The target is dihydroanticapsin 7-dehydrogenase from Pseudomonadota.

Target sequence: MRLTGRKSFITGAAKGIGLSVARAFAAEGAAVALADISEEESKKQSLEIKESYGVDAIGVKCDVGDTISVQNAIKETSEAFNGLDTIACMAATLTERLDVVDLPEDEWNRTLNVNLTGSFLVCKHGIPFLREAGGGSIILTASQMGQVAWPGSTAYCTTKGGILQLVKGIALDHKDENIRCNSISPGGVATDRLLARWGDMETAEKEWGPKHALGRLGQPDEIAAGAVFLASNESSFMTGADLLLDGGYTAW

Starting binder sequence: SREALRRLLAAILNNGGKATREQREEYRELNSDFDDDDTVEIIIELKRERKAKGLPIKPFTFFVFFI

Structure prediction before any mutation:
């Protein structure tokens, strides 16, 4: 098992890619805290993970845009696991598709608060625990849209570009503390959000799949595999960098 | 309420994902009580109901959906 003895805190973990990351960490022997604004769903999923993989698993309520919520969730995780050494920030907001003239300032601020400030808050309050553990790995979620853009999505793209710079800053500032910080940049992934967009996955594959050089969407497990690599000692020479898992979307 | 949000999203979906300024404002007011995953679930439910009734399934372009 690649993550034996690891103690992980995963935001946005009640569903989607974040849940797949939590399950993949558990499958590799890590203790997993599923942090999500949906307390009920995160606790349900943590019980299923504990039953399936036999690891310590908890669900905690966490609004990543709220400092007190982040502080409480991290503290609860560290108390439950007697420490914390691995962080994965997977939470992201759903934003309206509008140009910058029509996008309300409150929607802009909400997007930045969850997607960018939320990752900052988790790092700010989580790093002291990683330091106490003697080091660790931090995984932030960018996107293919951290490198390129799409019409009507400027707030989202801005936050994901910001994540690419945030990982560099954290990696440099904490290099002497045995703390690595990297991002994952997914392309189009077969999630409930794409299902909601397109109506069914056959349509999503037909319409969005060809935007990727591989001609298809990624699966949540394909992103989770990257998160396991970044959490593990196998990525010991990787810090301040982005793991682009976009099926070649940005290559052409 | 969840019922009010569902009725609003259904109206927007029936108009090909196009919303009036008033509907977007109503969405923002209603959505303050829900997380984003609740909204995603409602849209999926509405599309399943349309498919079961033999109605067209169209892309929902109101939101930014990349992952």
């Amino acid at each position: 098992m690649r993550l034996t003895g690891r103690k992980s805190f995963i935001t946005g973990a009640a569903k989607g890619i974040g849940l797949s990351v939590a399950r993949a960490f558990a499958a590799e022997g890590a203790a997993v805290a599923l942090a999500d604004i949906s307390e009920e769903e995160s606790k349900k999923q943590s019980l299923e993970i504990k039953e399936s993989y036999g690891v310590d698993a908890i669900g905690v309520k966490c609004d990543v845009g709220d400092t007190i919520s982040v502080q409480n969730a991290i503290k609860e995780t560290s108390e439950a696991f007697n420490g914390l050494d691995t962080i994965a920030c997977m939470a992201a907001t759903l934003t309206e598709r509008l140009d910058v003239v029509d996008l309300p300032e409150d929607e802009w601020n909400r997007t930045l608060n969850v997607n960018l400030t939320g990752s900052f808050l988790v790092c700010k309050h989580g790093i002291p625990f990683l330091r106490e553990a003697g080091g660790g790995s931090i995984i932030l979620t960018a996107s293919q849209m951290g490198q390129v853009a799409w019409p009507g999505s400027t707030a989202y793209c801005t936050t994901k570009g910001g994540i690419l710079q945030l990982v560099k800053g954290i990696a440099l500032d904490h290099k002497d503390e045995n703390i690595r910080c990297n991002s994952i940049s997914p392309g189009g992934v077969a999630t409930d959000r794409l299902l909601a967009r397109w109506g069914d996955m056959e349509t999503a594959e037909k319409e969005w799949g060809p935007k990727h050089a591989l001609g298809r969407l990624g699966q949540p497990d394909e992103i989770a595999a990257g998160a396991v690599f970044l959490a593990s000692n196998e990525s010991s020479f990787m810090t301040g960098a982005d793991l682009l898992l976009d099926g070649g979307y940005t290559a052409w | 309420s969840r019922e009010a949000l569902r009725r609003l999203l259904a109206a927007i979906l029936n108009n090909g994902g196009k919303a009036t300024r008033e509907q977007r404002e109503e969405y923002r007011e209603l959505n303050s009580d829900f997380d984003d995953d609740d909204t995603v679930e409602i849209i999926i439910e509405l599309k399943r109901e349309r498919k079961a009734k033999g109605l067209p399934i169209k892309p929902f372009t109101f939101f930014v959906f990349f992952i």

All structures and effects on binding described here come from comparing computer predictions, not from measurements.

## Variant 1: Arg28Gln

Arg28, on the binder's second helix, forms a salt bridge with target Glu96 and rests against Pro104. With glutamine in its place, computed binding goes down. Gln28 hydrogen-bonds to target Glu96 and Glu107, but a neutral amide is probably a poorer partner for this acidic patch than a positive charge. The starting design remains the running best.

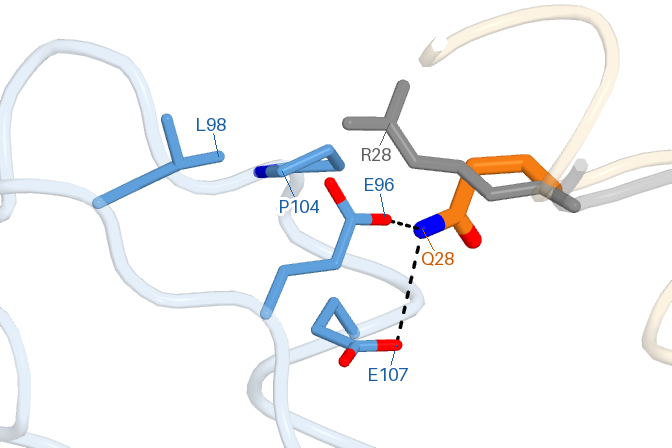
Arg28Gln, with the old side chain in gray, the new one in orange, and target Glu96, Leu98, Pro104 and Glu107 in blue. The close-ups each come from a single predicted structure, whose polar contacts are dashed; the text follows the consensus of the predictions, so the two can differ.

## Variant 2: Asn31Arg

One turn along the same helix, binder Asn31 has no consistent contact with the target. Arginine here is predicted to boost binding, and it joins the running best. Arg31 forms a salt bridge with target Glu107, which binder Arg28 now touches too. It also lies against target Arg110, so the new pairing apparently outweighs the repulsion between like charges.

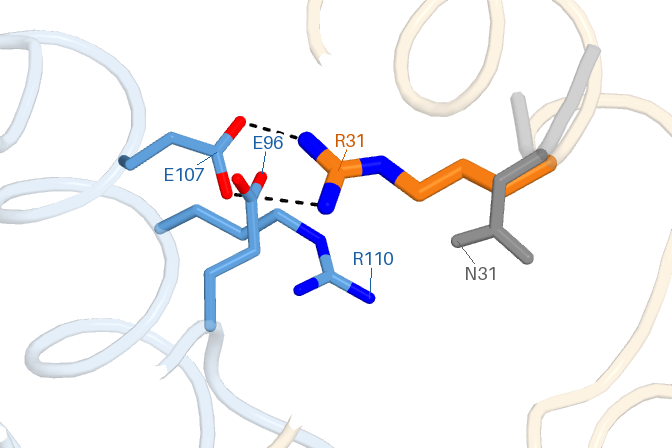
Asn31Arg beside target Glu96, Glu107 and Arg110.

## Variant 3: Arg24Tyr, Arg31Asn, Thr39Val

Binder Arg24 pairs with target Glu96 and touches Leu98, Arg31 pairs with target Glu107, and Thr39, on the third helix, sits against target Leu94. Computed binding falls sharply when all three are replaced, and the running best stands.

Tyr24 hydrogen-bonds to Glu96 and still touches Leu98, Val39 keeps the Leu94 contact, and Asn31 disengages. Elsewhere, binder Asp36 loses its hydrogen bond to target Thr93. Removing positive charge from the second helix is the likeliest cause, though the substitutions cannot be judged separately.

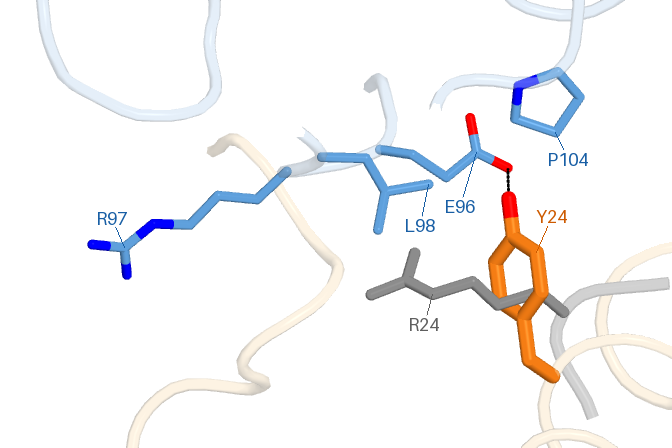
Arg24Tyr with target Glu96, Arg97, Leu98 and Pro104.

## Variant 4: Arg24Lys, Ile43Tyr, Phe66Tyr

In the running best, Arg24 bridges to target Glu96, Ile43 meets target Ala196, and Phe66, in the binder's C-terminal tail, leans on target Trp208. The combination is predicted to diminish binding greatly and is dropped. The binder can no longer be placed reliably on the target, so no contacts are available to explain the loss.

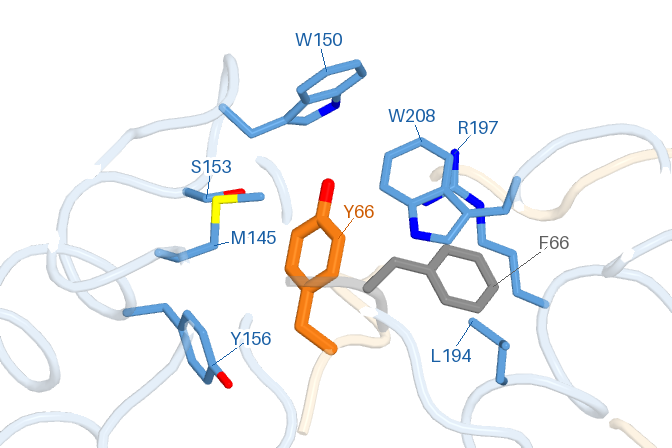
Phe66Tyr, shown with target Met145, Trp150, Tyr156 and Trp208.

## Variant 5: Arg28Lys, Phe65Gln, Phe66Tyr

Binder Arg28 contacts target Glu96, Pro104 and Glu107. In the tail, Phe65 nestles among target Leu94, Arg193, Ala196 and Arg197, while Phe66 touches target Trp208. Computed binding goes down, so none of the substitutions is kept.

Lys28 pairs with target Asp106 instead of Glu96. Gln65 hydrogen-bonds to Arg197 but leaves Leu94, Arg193 and Ala196, while Tyr66 adds contacts with target Met145, Trp150 and Tyr156. The redirected salt bridge or the lost nonpolar packing could be responsible.

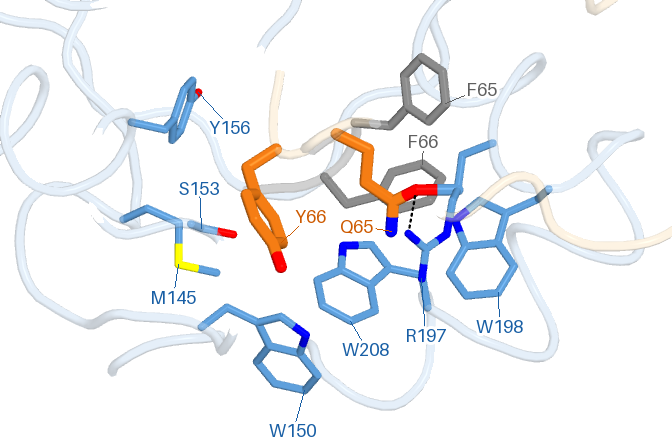
Phe66Tyr and Phe65Gln among target Met145, Trp150, Tyr156, Arg197, Trp198 and Trp208.

## Variant 6: Tyr27His, Arg28Tyr, Phe66Met

Binder Tyr27 lies against target Glu96, the salt-bridge partner of Arg28, and Phe66 rests on target Trp208. A large drop in computed binding follows, leaving the running best as it was.

His27 hydrogen-bonds to Glu96, Tyr28 contacts target Pro104 and Asp106, and Met66 only grazes the target. Losing the charge at position 28 plausibly contributes, as in variant 1, but the other substitutions may add to the cost.

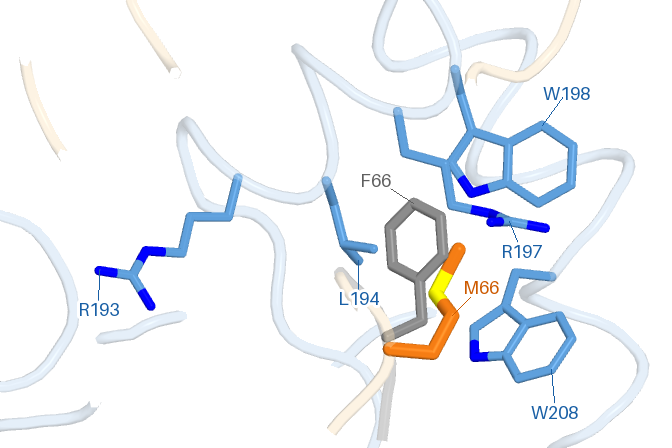
Phe66Met with target Arg193, Leu194, Arg197, Trp198 and Trp208.

## Variant 7: Ile57Pro

Ile57, in the loop after the binder's third helix, touches target Gly199. Proline leaves computed binding about where it was and is not adopted here. Pro57 has no lasting target contact, which suggests that the isoleucine's contact adds little.

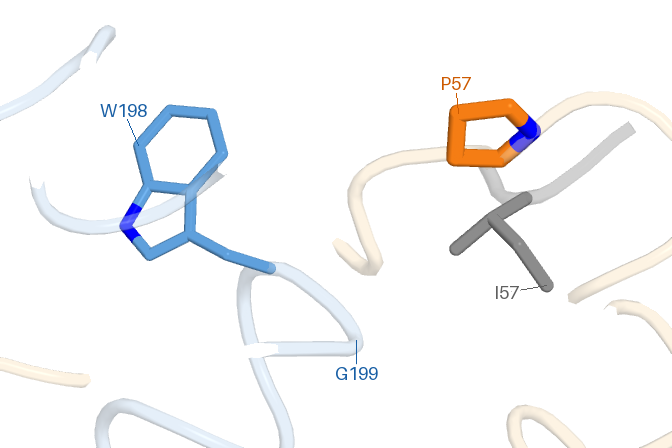
Ile57Pro near target Trp198 and Gly199.

## Variant 8: Phe66Pro

This substitution removes the binder ring that rests on target Trp208. Computed binding holds steady, and the running best keeps Phe66. Pro66 lies against target Leu94 and Arg193, while binder Asp37 gains a salt bridge to Arg193. The tail seems able to settle into another arrangement of similar value.

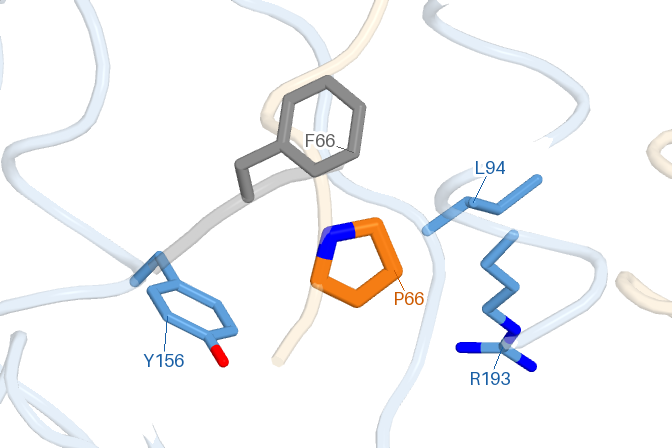
Phe66Pro, with the old binder overlaid on the new pose, beside target Leu94, Tyr156 and Arg193.

## Variant 9: Phe66Ser

The same phenylalanine next to target Trp208 now gives way to a small polar residue. No real change in binding is predicted, and Phe66 stays. Ser66 touches target Tyr156 and hydrogen-bonds to it through the backbone. Together with the proline result, this implies that position 66 does not need an aromatic ring.

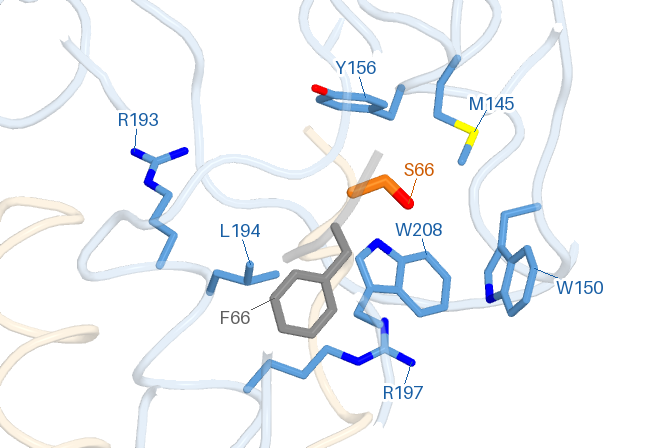
Phe66Ser with target Met145, Trp150, Tyr156 and Trp208.

## Variant 10: Arg28Lys, Phe60Trp, Ile67Phe

Binder Arg28 pairs with target Glu96, Phe60 shares a backbone hydrogen bond with target Arg197, and the terminal Ile67 brushes target Tyr156 and Gly187. Computed binding goes down steeply, and the variant is set aside.

Trp60 preserves the backbone bond and Phe67 reaches target Ile17 and Val189. Lys28 again turns to target Asp106, and binder Tyr27 also leaves Glu96. The parallel with variant 5 hints that lysine cannot stand in for arginine here, although the bulkier tail residues may matter too.

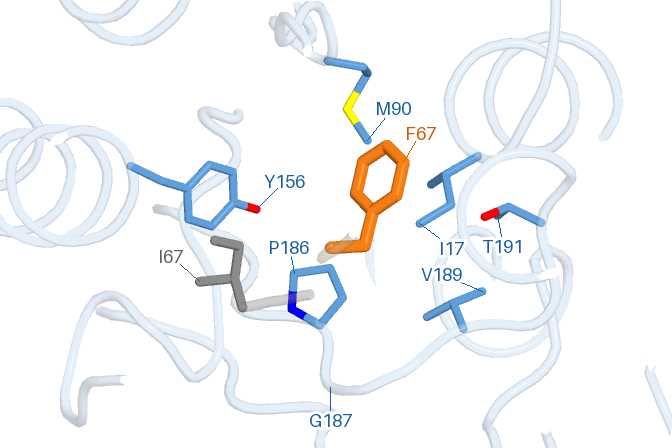
Ile67Phe, with the old binder overlaid on the new pose, near target Ile17, Tyr156, Gly187 and Val189.

## Variant 11: Phe65Thr

Binder Phe65 contacts target Leu94, Arg193, Ala196 and Arg197. With threonine, computed binding is essentially unchanged, so the running best stays. Thr65 retains only the Arg193 and Arg197 contacts, suggesting that the ring's wider packing is dispensable. That makes lost packing a less convincing explanation for variant 5.

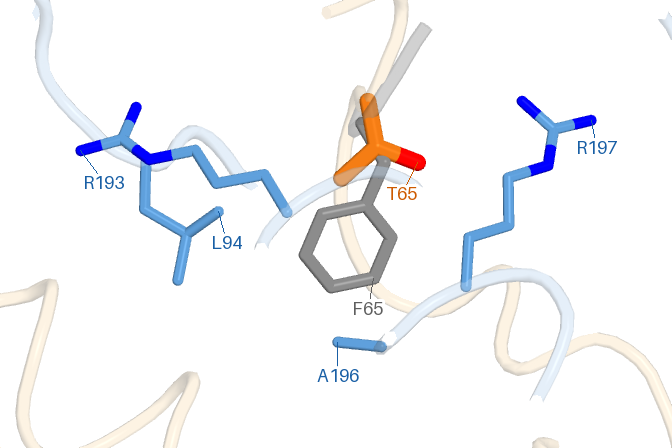
Phe65Thr among target Leu94, Arg193, Ala196 and Arg197.

## Variant 12: Asp35Tyr, Ile57Pro, Ile67Met

Asp35, in the loop between the binder's second and third helices, touches target Ile37. Binder Ile57 meets target Gly199, and Ile67 skims target Tyr156 and Gly187. Computed binding goes up, and all three substitutions are carried forward.

Tyr35 lies across target Ile37 and Ser38, hydrogen-bonding to the Ile37 backbone and to Lys61. Met67 fits against target Ile17, Pro186 and Val189, and its backbone bonds to Thr191. Pro57 hardly reaches target Trp198 and was neutral alone, so the gain probably comes from the tyrosine's ring and hydroxyl, the flexible methionine, or both.

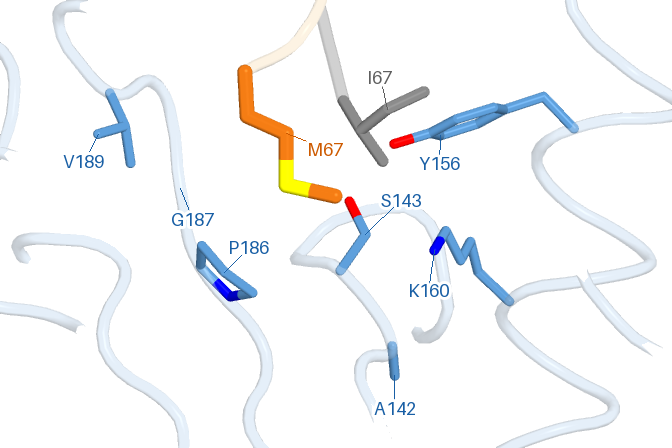
Ile67Met, with the old binder overlaid on the new pose, near target Tyr156, Pro186, Gly187 and Val189.

## Variant 13: Phe65Leu

In the new running best, Phe65 still sits among target Leu94, Arg193, Ala196 and Arg197. Leucine makes little difference to computed binding and is not kept. Leu65 gives up Leu94, holds the other contacts and adds a backbone hydrogen bond to Arg197. As with threonine, a smaller side chain appears sufficient.

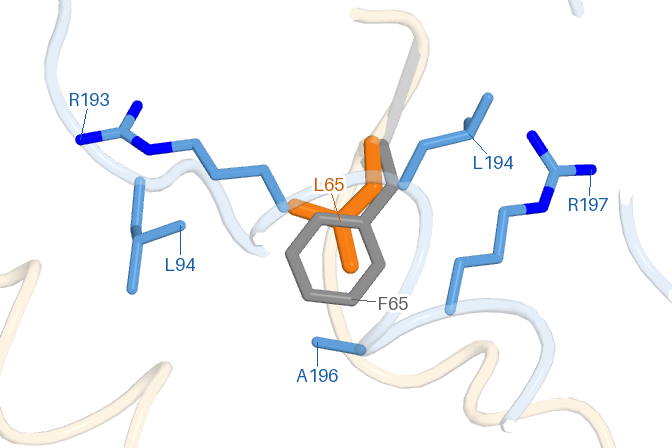
Phe65Leu with target Leu94, Arg193, Ala196 and Arg197.

## Variant 14: Phe63Glu

Phe63, in the binder's tail, rests against target Leu94 and Glu96. Glutamate is predicted to diminish binding severely, so phenylalanine remains.

Glu63 forms salt bridges with target Arg97 and Arg197, but the original packing disappears. Binder Phe60 also loses its backbone bond to Arg197, while Tyr27 and Pro59 part from target Glu96 and Trp198, respectively. The ring likely holds the tail in position, a role the new charge pairs do not fill.

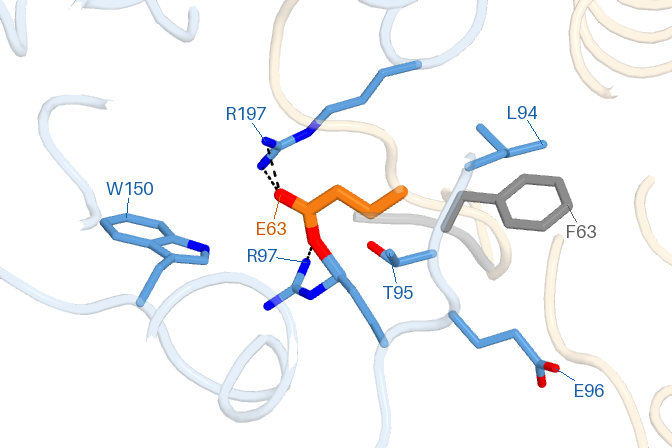
Phe63Glu with target Leu94, Glu96, Arg97 and Arg197.

## Variant 15: Lys47Asn

Lys47, on the binder's third helix, touches target Ala196 and Gly199 and hydrogen-bonds to the backbone of Arg197. Computed binding rises with asparagine, which enters the running best.

Asn47 makes only glancing contact with Gly199, while binder Pro57 settles onto target Gly199 and Asp200. Binder Tyr27 and Pro59 lose their packing. The shorter side chain may let the loop sit better, but the contacts do not clearly explain the gain.

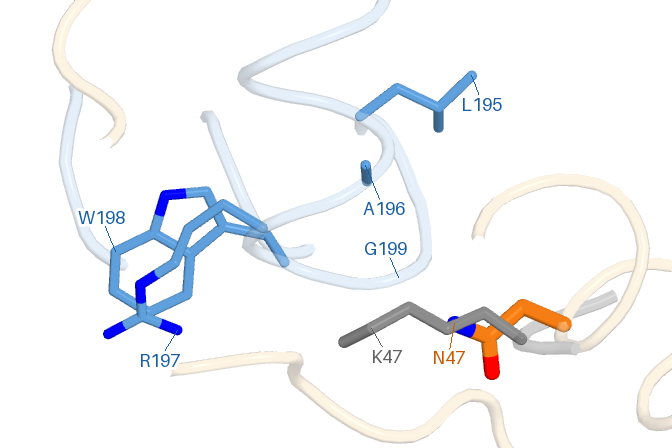
Lys47Asn beside target Ala196, Arg197, Trp198 and Gly199.

## Variant 16: Tyr27Asn

Binder Tyr27 now only grazes target Glu96. Replacing it with asparagine lowers computed binding, and tyrosine is retained. Asn27 finds no stable partner, and binder Arg28, Arg31 and Val64 lose packing against target Glu107, Arg110 and Thr95, respectively. The ring may therefore support other interface residues despite making little contact itself.

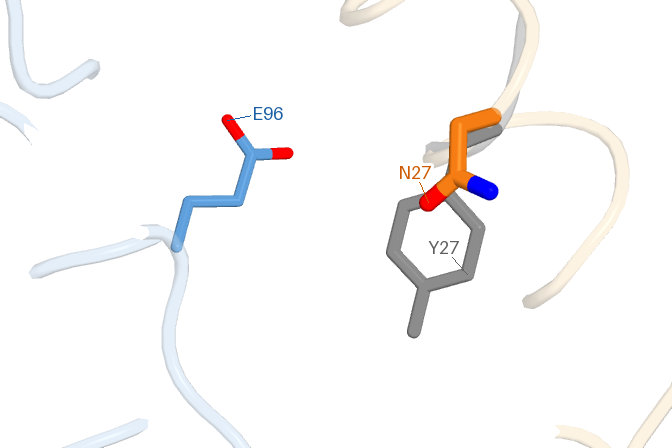
Tyr27Asn and target Glu96.

## Variant 17: Arg28Gln, Thr39Arg, Lys58Asn

Binder Arg28 bridges to target Glu96, Thr39 touches target Leu94, and Lys58 lightly brushes target Trp198 and Gly199. The set sends computed binding far down and is discarded.

Gln28 again trades the salt bridge for hydrogen bonds, Arg39 makes no firm contact, and Asn58 stays peripheral. Binder Val40 also leaves Leu94, and Tyr35 and Thr61 lose hydrogen bonds to target Ile37 and Arg97. Arg28Gln was unfavorable alone, and a long charged residue beside nonpolar Leu94 may deepen the loss.

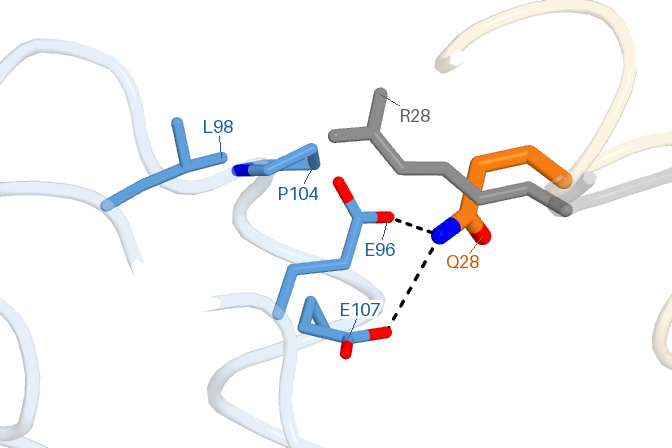
Arg28Gln with target Glu96, Leu98, Pro104 and Glu107.

## Variant 18: Arg31Ser, Tyr35Glu, Val64Glu

Binder Arg31 pairs with target Glu107, and Tyr35 engages target Ile37, Ser38 and Lys61. Val64 shares a backbone bond with target Thr95 and also touches Arg97, Ser153 and Tyr156. These substitutions are predicted to diminish binding, and the running best is unchanged.

Ser31 loses contact and Glu35 keeps only Ile37. Glu64 preserves the backbone bond and forms salt bridges with target Arg97 and Arg197. The losses at positions 31 and 35 could account for the result, leaving the effect of Glu64 unresolved.

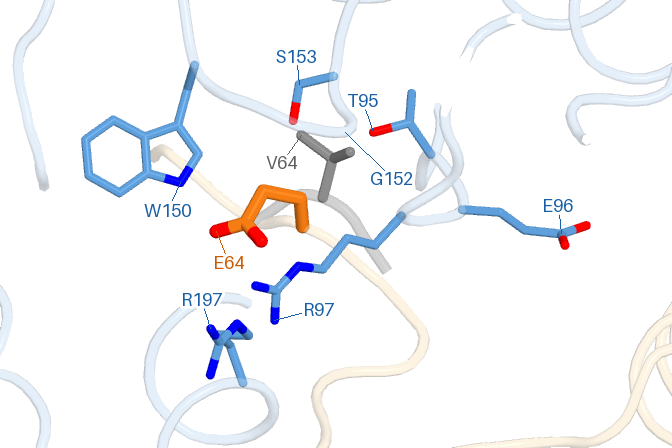
Val64Glu with target Thr95, Arg97, Trp150, Ser153 and Arg197.

## The final design and what the predictions favor

The overall best is variant 15, which carries Asn31Arg, Asp35Tyr, Lys47Asn, Ile57Pro and Ile67Met. Its computed binding is far above that of the start, and its interface is predicted with confidence.

Final binder sequence: SREALRRLLAAILNNGGKATREQREEYRELRSDFYDDDTVEIIIELNRERKAKGLPPKPFTFFVFFM

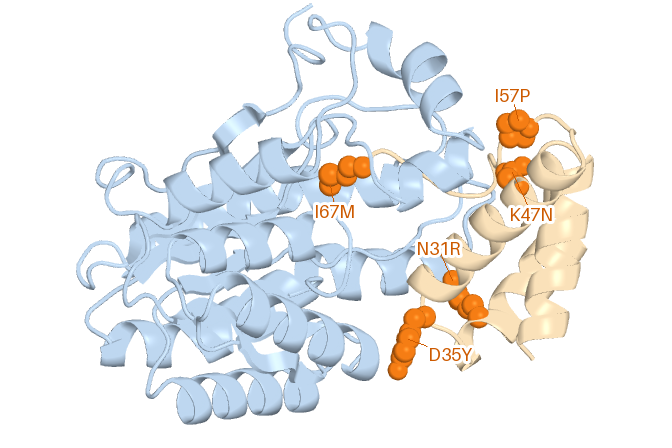
The final complex, with the target in pale blue, the binder in pale orange and the side chains that differ from the start as orange spheres.

The predictions favor arginines at binder positions 24, 28 and 31, facing the target's acidic Glu96 and Glu107. Single substitutions support this at 28 and 31, while the evidence for 24 comes only from combinations. Every variant that replaces one of these arginines, even with lysine, has lower computed binding. Tyr27 beside them is also worth keeping.

Around target Leu94, the predictions favor uncharged packing from binder Phe63, probably helped by Thr39 and Val40. Avoid glutamate at 63 despite the salt bridges it offers, and treat arginine at 39 with caution. The tail's backbone hydrogen bonds, from binder positions 60 to 64 to target Thr95, Arg97 and Arg197, also appear worth preserving.

At binder position 47, asparagine is preferred to lysine. Tyr35, against target Ile37 and Lys61, and Met67, against target Ile17, Pro186 and Val189, are favored as a set with Pro57. Binder positions 65 and 66 are more permissive: although their rings are well packed in the final model, each accepts smaller residues with little predicted change in binding.